# Antibody side chains against HicB

The target is the HicB protein from Cyanophyceae: MQYKGYEAVIEYDENDRLFFGRVINIEDIIVFDGLSVDELEQAFKTVIEQYLTDCQTLNKNPNQPTYSLSSHER

The starting antibody Fv, numbered sequentially along each chain, is: VH: QVQLVQSGAEVKKPGASVKVSCKASGYTFGYGPMNWMRQAPGQGLEWMGWIRLYSGIIKYADKFQGRVTFTLDTSISTAYMELSRLRSDDTAVYYCARLEMILGGEAYWGQGTLVTVSS VL: DVVMTQSPLSLPVTLGQPASISCRSSQSLLYSDGSNLLHWYLQKPGQSPQLLIYKASKRASGVPDRFSGSGSGTDFTLKISRVEAEDVGVYYCMQNIGASHTFGQGTKLEIK

Co-folded model of the target and the binder:
């Protein structure tokens, strides 16, 4: 799932019947969730816009995604 | 500046309920979870569960299922934790925290709310 | 249910000496993006927990470089290269890889 250059990994929790999203390839920790794929996609866009706004409010540079030869080595 | 400000200390009798508030300021309230933890005197941190600020979905830790309720008032950026049928071993400091939100190497915890349950 | 086990539970240290705290999880904390969802907190006396290390090895803002984290999968270590008086408190590891989050039992660091 991608939005404004950010990527997220999606997992489904059977016990809670909930989709979880985590933004990947950044140092910051940002998560979101939804009950359906459509709701999850809207939540992702919303959370990225809110993250960018919060970074401005906190006077912090938003992380830009980074990639390595191994996608799991950060 | 981001802050989580919790309501003040409370003294309760066994069998009563307590409702602790956690007000967010300085950031957007509406995505990711708000977590609740407690810490009995001289003991470790104990996770009580979370509420998802966007979806409103709740997960309670098994130990608290049936006694704890999480709610939100998004109009005032506030999360609530209510614990019912209080016992003396519920005496603890209660914390709210954004455990899944780390921005620029900073985490966000409330200052803690002491709840004392005594006869 | 991911069980987090810390060792030691009590850690008396001489000022200026190194300290090391272990955290083991009952399940791998390695996430699909290659990060380890294991975090370290310090709770100083009378204070809320404060973040020291996140994602196993990244220092939180304002944390001195004498603190370092290492490990992957199920075995993690927090190290303090030279203990100072302000480092006194209880250290917790915490996992948030699953829907339920758990803390280690805590390690109380004291100056002897």
């Amino acid at each position: 799932m991608q939005y404004k250059g950010y990527e997220a990994v999606i997992e489904y929790d059977e016990n809670d019947r909930l989709f979880f999203g985590r933004v990947i390839n950044i140092e910051d920790i940002i998560v979101f969730d939804g009950l359906s794929v459509d709701e999850l996609e809207q939540a992702f866009k919303t959370v990225i816009e809110q993250y960018l706004t919060d970074c401005q409010t906190l006077n912090k540079n938003p992380n830009q995604p980074t990639y390595s030869l191994s996608s799991h080595e950060r | 500046q981001v802050q989580l400000v919790q309501s003040g200390a409370e003294v309760k009798k066994p069998g009563a309920s307590v409702k602790v508030s956690c007000k967010a300021s300085g950031y957007t309230f509406g995505y990711g979870p708000m977590n609740w933890m407690r810490q009995a005197p001289g003991q470790g941190l104990e996770w009580m569960g979370w509420i998802r600020l966007y979806s409103g979905i709740i997960k309670y830790a098994d130990k608290f299922q049936g006694r704890v309720t999480f709610t939100l008032d998004t109009s005032i950026s506030t999360a609530y934790m209510e614990l019912s049928r209080l016992r003396s071993d519920d005496t603890a400091v209660y914390y709210c925290a954004r455990l899944e939100m780390i921005l620029g190497g900073e985490a966000y915890w409330g200052q803690g709310t002491l709840v004392t349950v005594s006869s | 249910d991911v069980v987090m086990t810390q060792s030691p539970l009590s850690l008396p240290v001489t000022l200026g000496q190194p300290a090391s705290i272990s955290c083991r999880s009952s399940q791998s904390l390695l996430y699909s993006d290659g990060s380890n969802l294991l975090h370290w907190y310090l709770q100083k006396p009378g204070q809320s927990p404060q973040l020291l290390i996140y994602k196993a090895s990244k220092r939180a803002s304002g944390v001195p470089d004498r603190f370092s984290g290492s490990g992957s999968g199920t075995d993690f270590t927090l190290k303090i290269s030279r203990v100072e008086a302000e480092d006194v408190g209880v250290y917790y590891c915490m996992q948030n890889i699953g829907a339920s989050h758990t803390f280690g039992q805590g390690t109380k660091l004291e100056i002897k």

Nothing here is measured; every structure and outcome is a computed prediction.

## The first and third loops

Q: How does predicted affinity respond to heavy-chain Y31F plus light-chain Y31L? The heavy-chain tyrosine rests against target V47 and Q50 and hydrogen-bonds to D54. The light-chain tyrosine meets target V9 and R22 and hydrogen-bonds to E11.

A: Predicted affinity holds steady, so the starting design remains the template, the best design so far. Both hydrogen bonds go and packing thins, suggesting that neither bond is essential here.

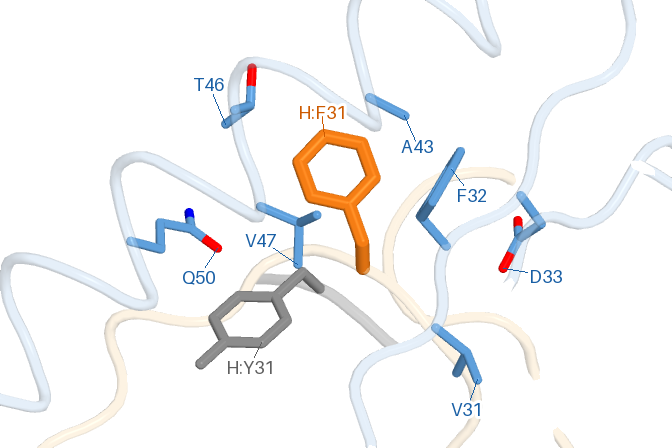
Heavy-chain Y31F near target V47 and Q50, with the old side chain gray, the new one orange and target residues blue. In every panel, a dashed line is a polar contact in that particular model; the description keeps to bonds found in a majority of the models.

Q: Light-chain N96 hydrogen-bonds to target R22 through its backbone. Is the replacement N96D enhancing, neutral or detrimental?

A: Enhancing, by prediction, and this variant becomes the template. Aspartate keeps the bond and adds a salt bridge to R22, while heavy-chain Y31 gains contact with target A43 and T46. The likely benefit is a complementary charge with almost no change in shape.

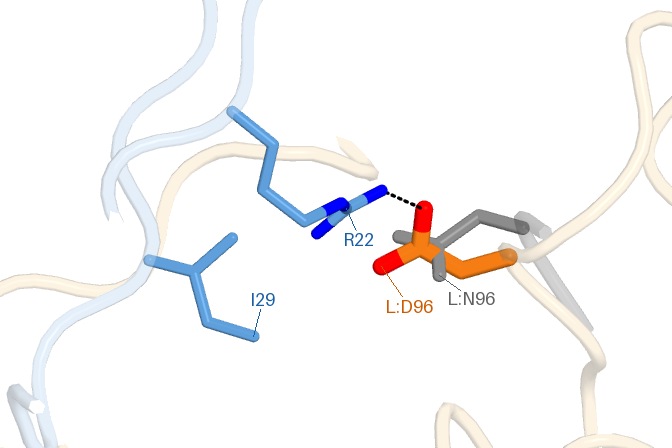
Light-chain N96D with target R22 and I29.

## Heavy-chain CDR2 and the light-chain loops

Q: Do heavy-chain K59Q and light-chain Y31F improve complementarity? In this template the lysine only grazes target D16, while the tyrosine contacts target V9 and R22 and hydrogen-bonds to E11.

A: No, predicted binding worsens, and both are dropped. Glutamine still grazes D16; phenylalanine gains target I24 but loses the E11 bond. Losing that bond, or a positive charge near D16, could be responsible.

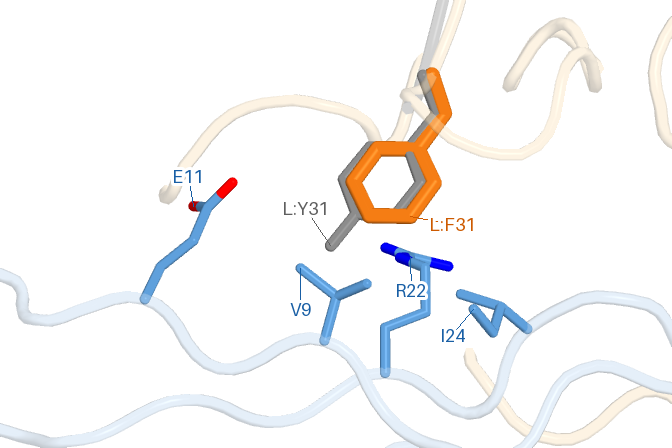
Light-chain Y31F among target V9, E11, R22 and I24.

Q: Should I prioritize heavy-chain R52S with light-chain S32P? The arginine lies against target L18 and F20 and forms a salt bridge with D33. The light-chain serine brushes target V9.

A: Yes, predicted binding rises, and both enter the template. Heavy-chain S52 hydrogen-bonds to target D33, while the proline makes no lasting contact. Heavy-chain P33, W50 and Y54 gain contacts with target V31, D33 and T46, respectively. A smaller residue may let its neighbors settle closer, though proline could also help by stiffening its loop.

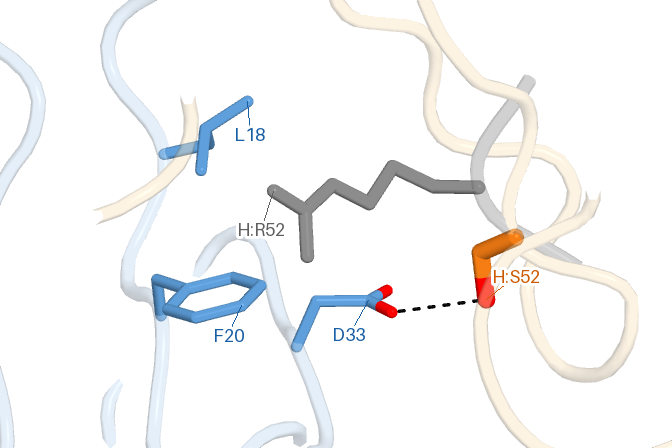
Heavy-chain R52S beside target L18, F20 and D33.

Q: Is light-chain K55W plus G98Q a downgrade? The lysine hydrogen-bonds to the backbone of target I26, E27 and D28 and touches I29. The glycine skims target E11, F20 and R22.

A: Yes, a predicted downgrade, so the template stays. Tryptophan keeps I29 but only the E27 bond, and glutamine finds no stable partner. Lysine's ammonium group probably suits this loop because it can serve several backbone carbonyls at once, although either replacement could cause the drop.

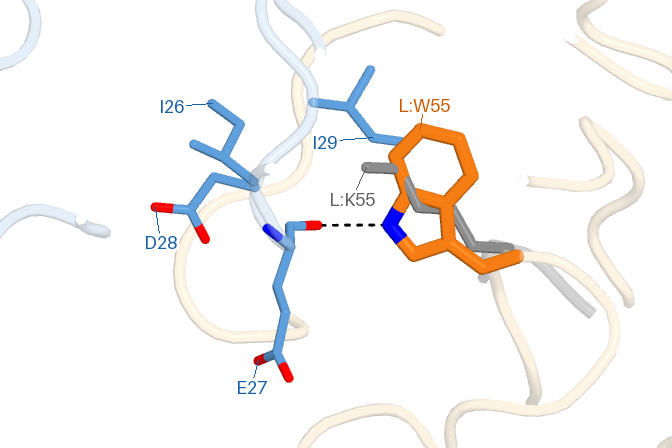
Light-chain K55W at target I26, E27, D28 and I29.

## Around the target's R22 to V31 stretch

Q: What happens to predicted affinity with heavy-chain M101N and light-chain K58Y? The methionine leans on target I30, and the lysine forms a salt bridge with target E27.

A: Predicted affinity rises, and both are carried forward. Asparagine keeps I30 and hydrogen-bonds to the backbone of target I29 and V31, as heavy-chain I102 gives up its own I29 bond. Tyrosine touches E27 without the salt bridge. The added backbone pairing is a plausible cause, but it is not tested alone.

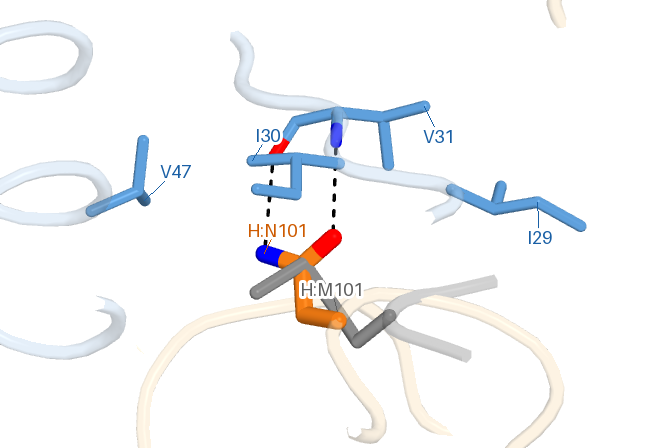
Heavy-chain M101N along target I29, I30 and V31.

Q: Light-chain Y58 touches target E27, and light-chain G98 lies at the fringe of target E11, F20 and R22. Is Y58A with G98I enhancing, neutral or detrimental?

A: Neutral in the prediction, and neither is kept. Alanine loses E27, and isoleucine only brushes E11. The tyrosine's contact appears dispensable.

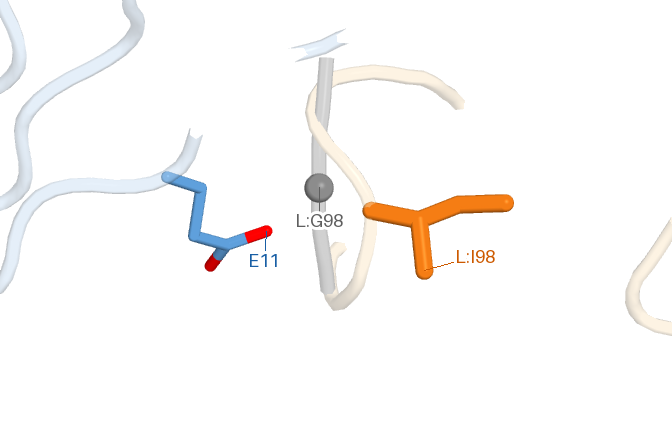
Light-chain G98I near target E11.

Q: Do heavy-chain E100V and light-chain L37Y improve the fit? The glutamate sits against target I29 and V31, the leucine against target R22.

A: No, modelled binding worsens, and the template stands. Valine keeps only V31, while tyrosine adds I29 to its R22 contact. Heavy-chain I102 regains target I29, but heavy-chain N101 and L103 lose their packing with target I30 and C55. The pair may shift heavy-chain CDR3 into a poorer position.

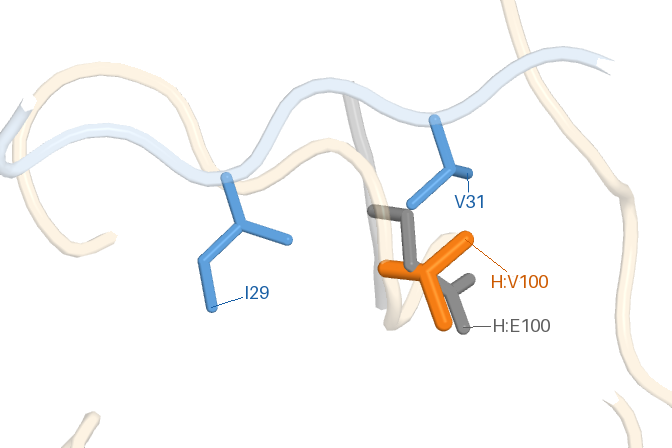
Heavy-chain E100V with target I29 and V31.

Q: Should light-chain Y31F alone count as a downgrade? The tyrosine now contacts target V9, R22 and I24, with no bond to E11.

A: No, it is predicted to be a lateral move and is not adopted. Phenylalanine preserves those contacts, so the hydroxyl seems unnecessary here. This casts suspicion on heavy-chain K59Q in the earlier pairing, although the template has since changed.

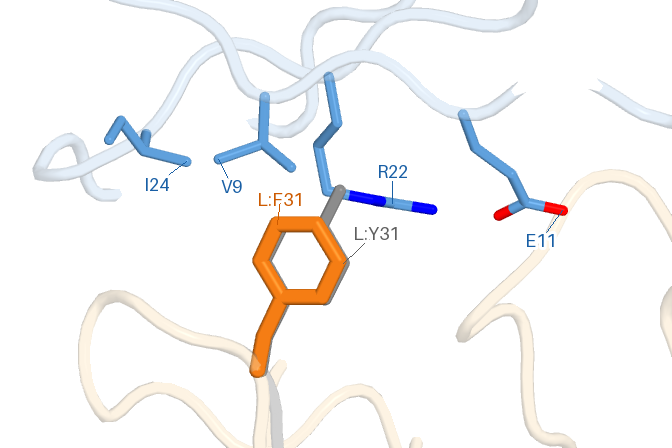
Light-chain Y31F beside target V9, E11, R22 and I24.

Q: Does light-chain Y58K with A99I deserve priority? The tyrosine rests on target E27, the alanine on target F20.

A: Not particularly: expected binding is about the same, so the template stays. Lysine restores the E27 salt bridge, and isoleucine reaches target D13 as well as F20. Losses elsewhere, including light-chain Y54's packing against E27, may offset these gains.

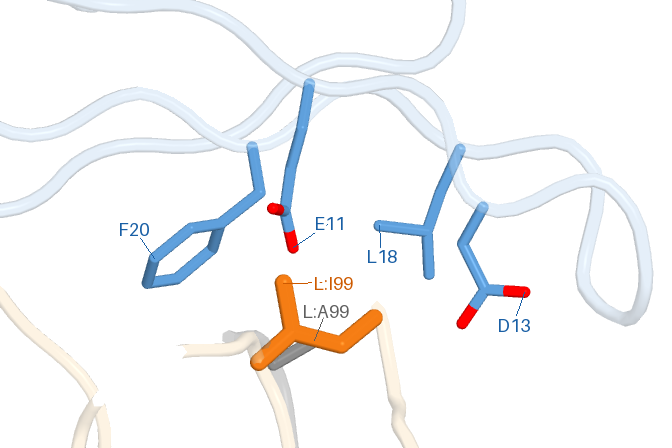
Light-chain A99I near target D13 and F20.

## Heavy-chain CDR1 and CDR2

Q: Heavy-chain I58 scarcely reaches target L18. How does I58L change predicted affinity?

A: Predicted affinity stays level, and the template is retained. Leucine is just as peripheral, which probably explains the indifference.

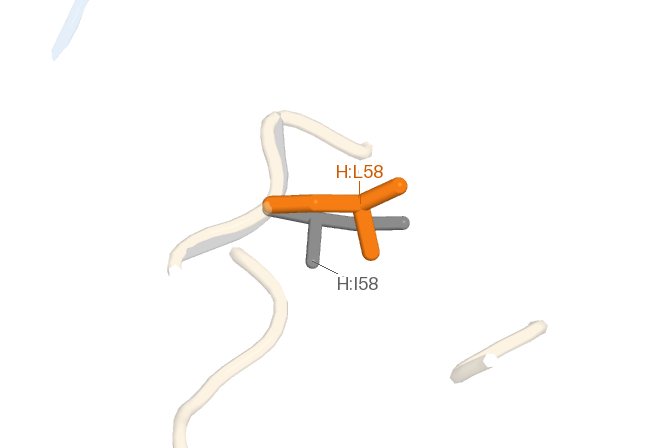
Heavy-chain I58L, with no target residue close enough to draw.

Q: How would you classify heavy-chain Y27H plus W50Y? The tyrosine has no consistent target contact, while the tryptophan lies against target F20 and D33.

A: As neutral for predicted affinity, so neither is kept. Histidine also stays clear of the target. The new tyrosine trades packing for a hydrogen bond to target D33 while heavy-chain S52 loses its own, apparently an even exchange.

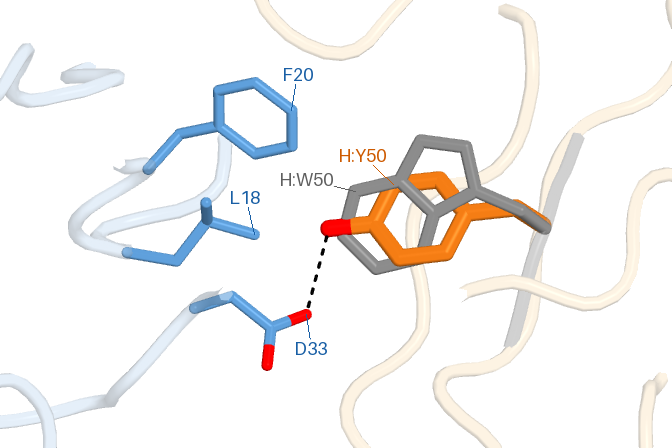
Heavy-chain W50Y with target L18, F20 and D33.

Q: Heavy-chain Y54 meets A43 and T46 on the target's helix. Does Y54M improve complementarity?

A: No, computed binding is essentially unchanged, and tyrosine stays. Methionine covers both residues and adds target V47, suggesting that this patch accepts either a ring or a flexible nonpolar chain.

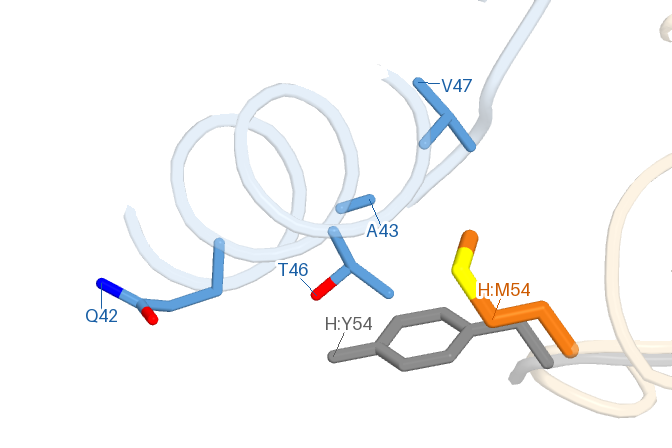
Heavy-chain Y54M against target A43, T46 and V47.

Q: Is heavy-chain Y27R a step down, given that the tyrosine has no regular partner on the target?

A: No, the prediction is a sideways step, leaving the template in place. Arginine reaches target L58, but this extra contact seems to be worth little.

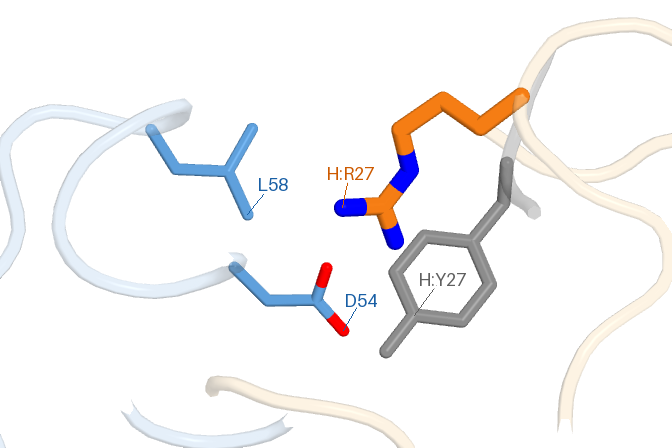
Heavy-chain Y27R near target D54 and L58.

## Backbone contacts and their neighbors

Q: Should I prioritize heavy-chain N101Q? The asparagine touches target I30 and bonds to the backbone of I29 and V31.

A: There is no particular reason to: predicted binding holds, and asparagine stays. Glutamine makes the same contacts, so the amide probably matters more than its exact reach.

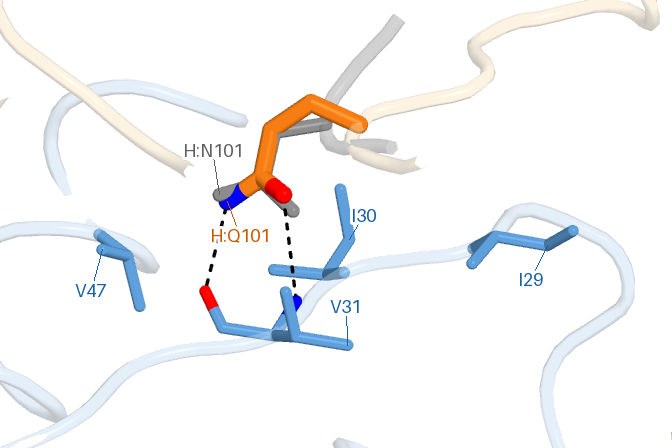
Heavy-chain N101Q alongside target I29, I30 and V31.

Q: What do heavy-chain L103F and G104A do to predicted affinity? The leucine nestles against target Y51, D54 and C55, and the glycine's backbone bonds to target D28.

A: Predicted affinity holds steady, and neither is adopted. Phenylalanine exchanges target D54 for L58 and K60. Alanine keeps the bond and adds packing with target E27 and D28. Light-chain Y54 and Y58 lose their packing against E27, possibly cancelling any benefit.

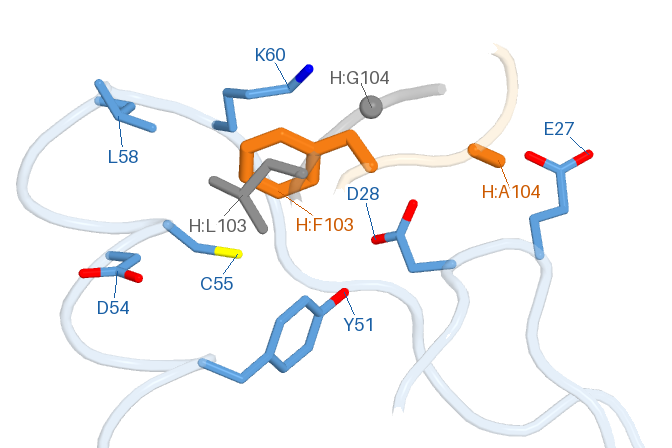
Heavy-chain L103F and G104A among target E27, D28, Y51, C55, L58 and K60.

Q: Is heavy-chain S52H with light-chain D33T enhancing, neutral or detrimental? The serine hydrogen-bonds to target D33. The light-chain aspartate contacts target I24 and N25 and bonds to the N25 backbone.

A: Strongly detrimental to predicted affinity, and both are dropped. Histidine presses against target F32 and D33 without the hydrogen bond, and threonine retains only I24. Crowding and lost hydrogen bonds are likely causes, but each replacement's share is unknown.

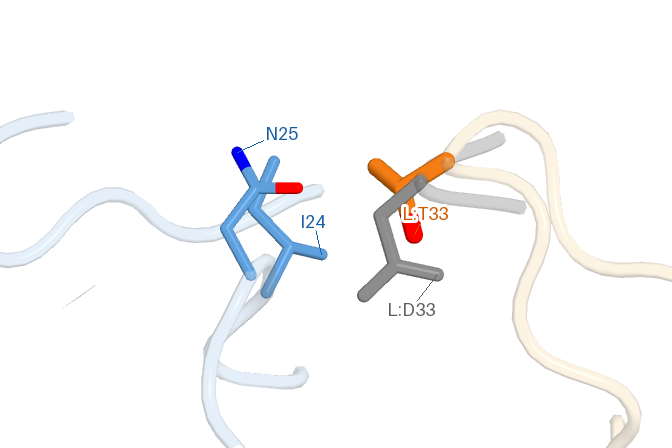
Light-chain D33T with target I24 and N25.

## The whole interface

The best design carries heavy-chain R52S and M101N with light-chain S32P, K58Y and N96D. It is predicted to bind far better than the start, through a confidently modelled interface.

Its sequence is: VH: QVQLVQSGAEVKKPGASVKVSCKASGYTFGYGPMNWMRQAPGQGLEWMGWISLYSGIIKYADKFQGRVTFTLDTSISTAYMELSRLRSDDTAVYYCARLENILGGEAYWGQGTLVTVSS VL: DVVMTQSPLSLPVTLGQPASISCRSSQSLLYPDGSNLLHWYLQKPGQSPQLLIYKASYRASGVPDRFSGSGSGTDFTLKISRVEAEDVGVYYCMQDIGASHTFGQGTKLEIK

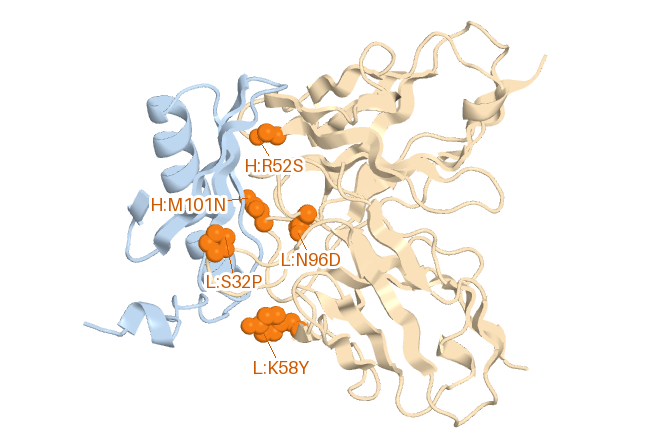
The final complex, with the target pale blue, the binder pale orange and side chains that differ from the start as orange spheres.

The predictions most clearly favor an acidic side chain at light-chain 96, opposite target R22. On the less direct evidence of paired replacements, they favor a small hydrogen-bonding residue at heavy-chain 52 facing target D33, and an amide at heavy-chain 101 along the target's I29 to V31 backbone. They also favor keeping lysine at light-chain 55 for the backbone of target I26 and E27, and at heavy-chain 59 for target D13 and D16.

Packing comes from aromatic or other nonpolar side chains at heavy-chain 31, 54 and 103 on the target's helix, and at light-chain 31 near target R22. These positions tolerate some variety, and extra contacts alone do not reliably raise predicted affinity.

The predictions argue most strongly against combining a bulky heavy-chain 52 with loss of light-chain D33. They also disfavor the variants that replace either of those two lysines, and the pairing of valine at heavy-chain 100 with tyrosine at light-chain 37.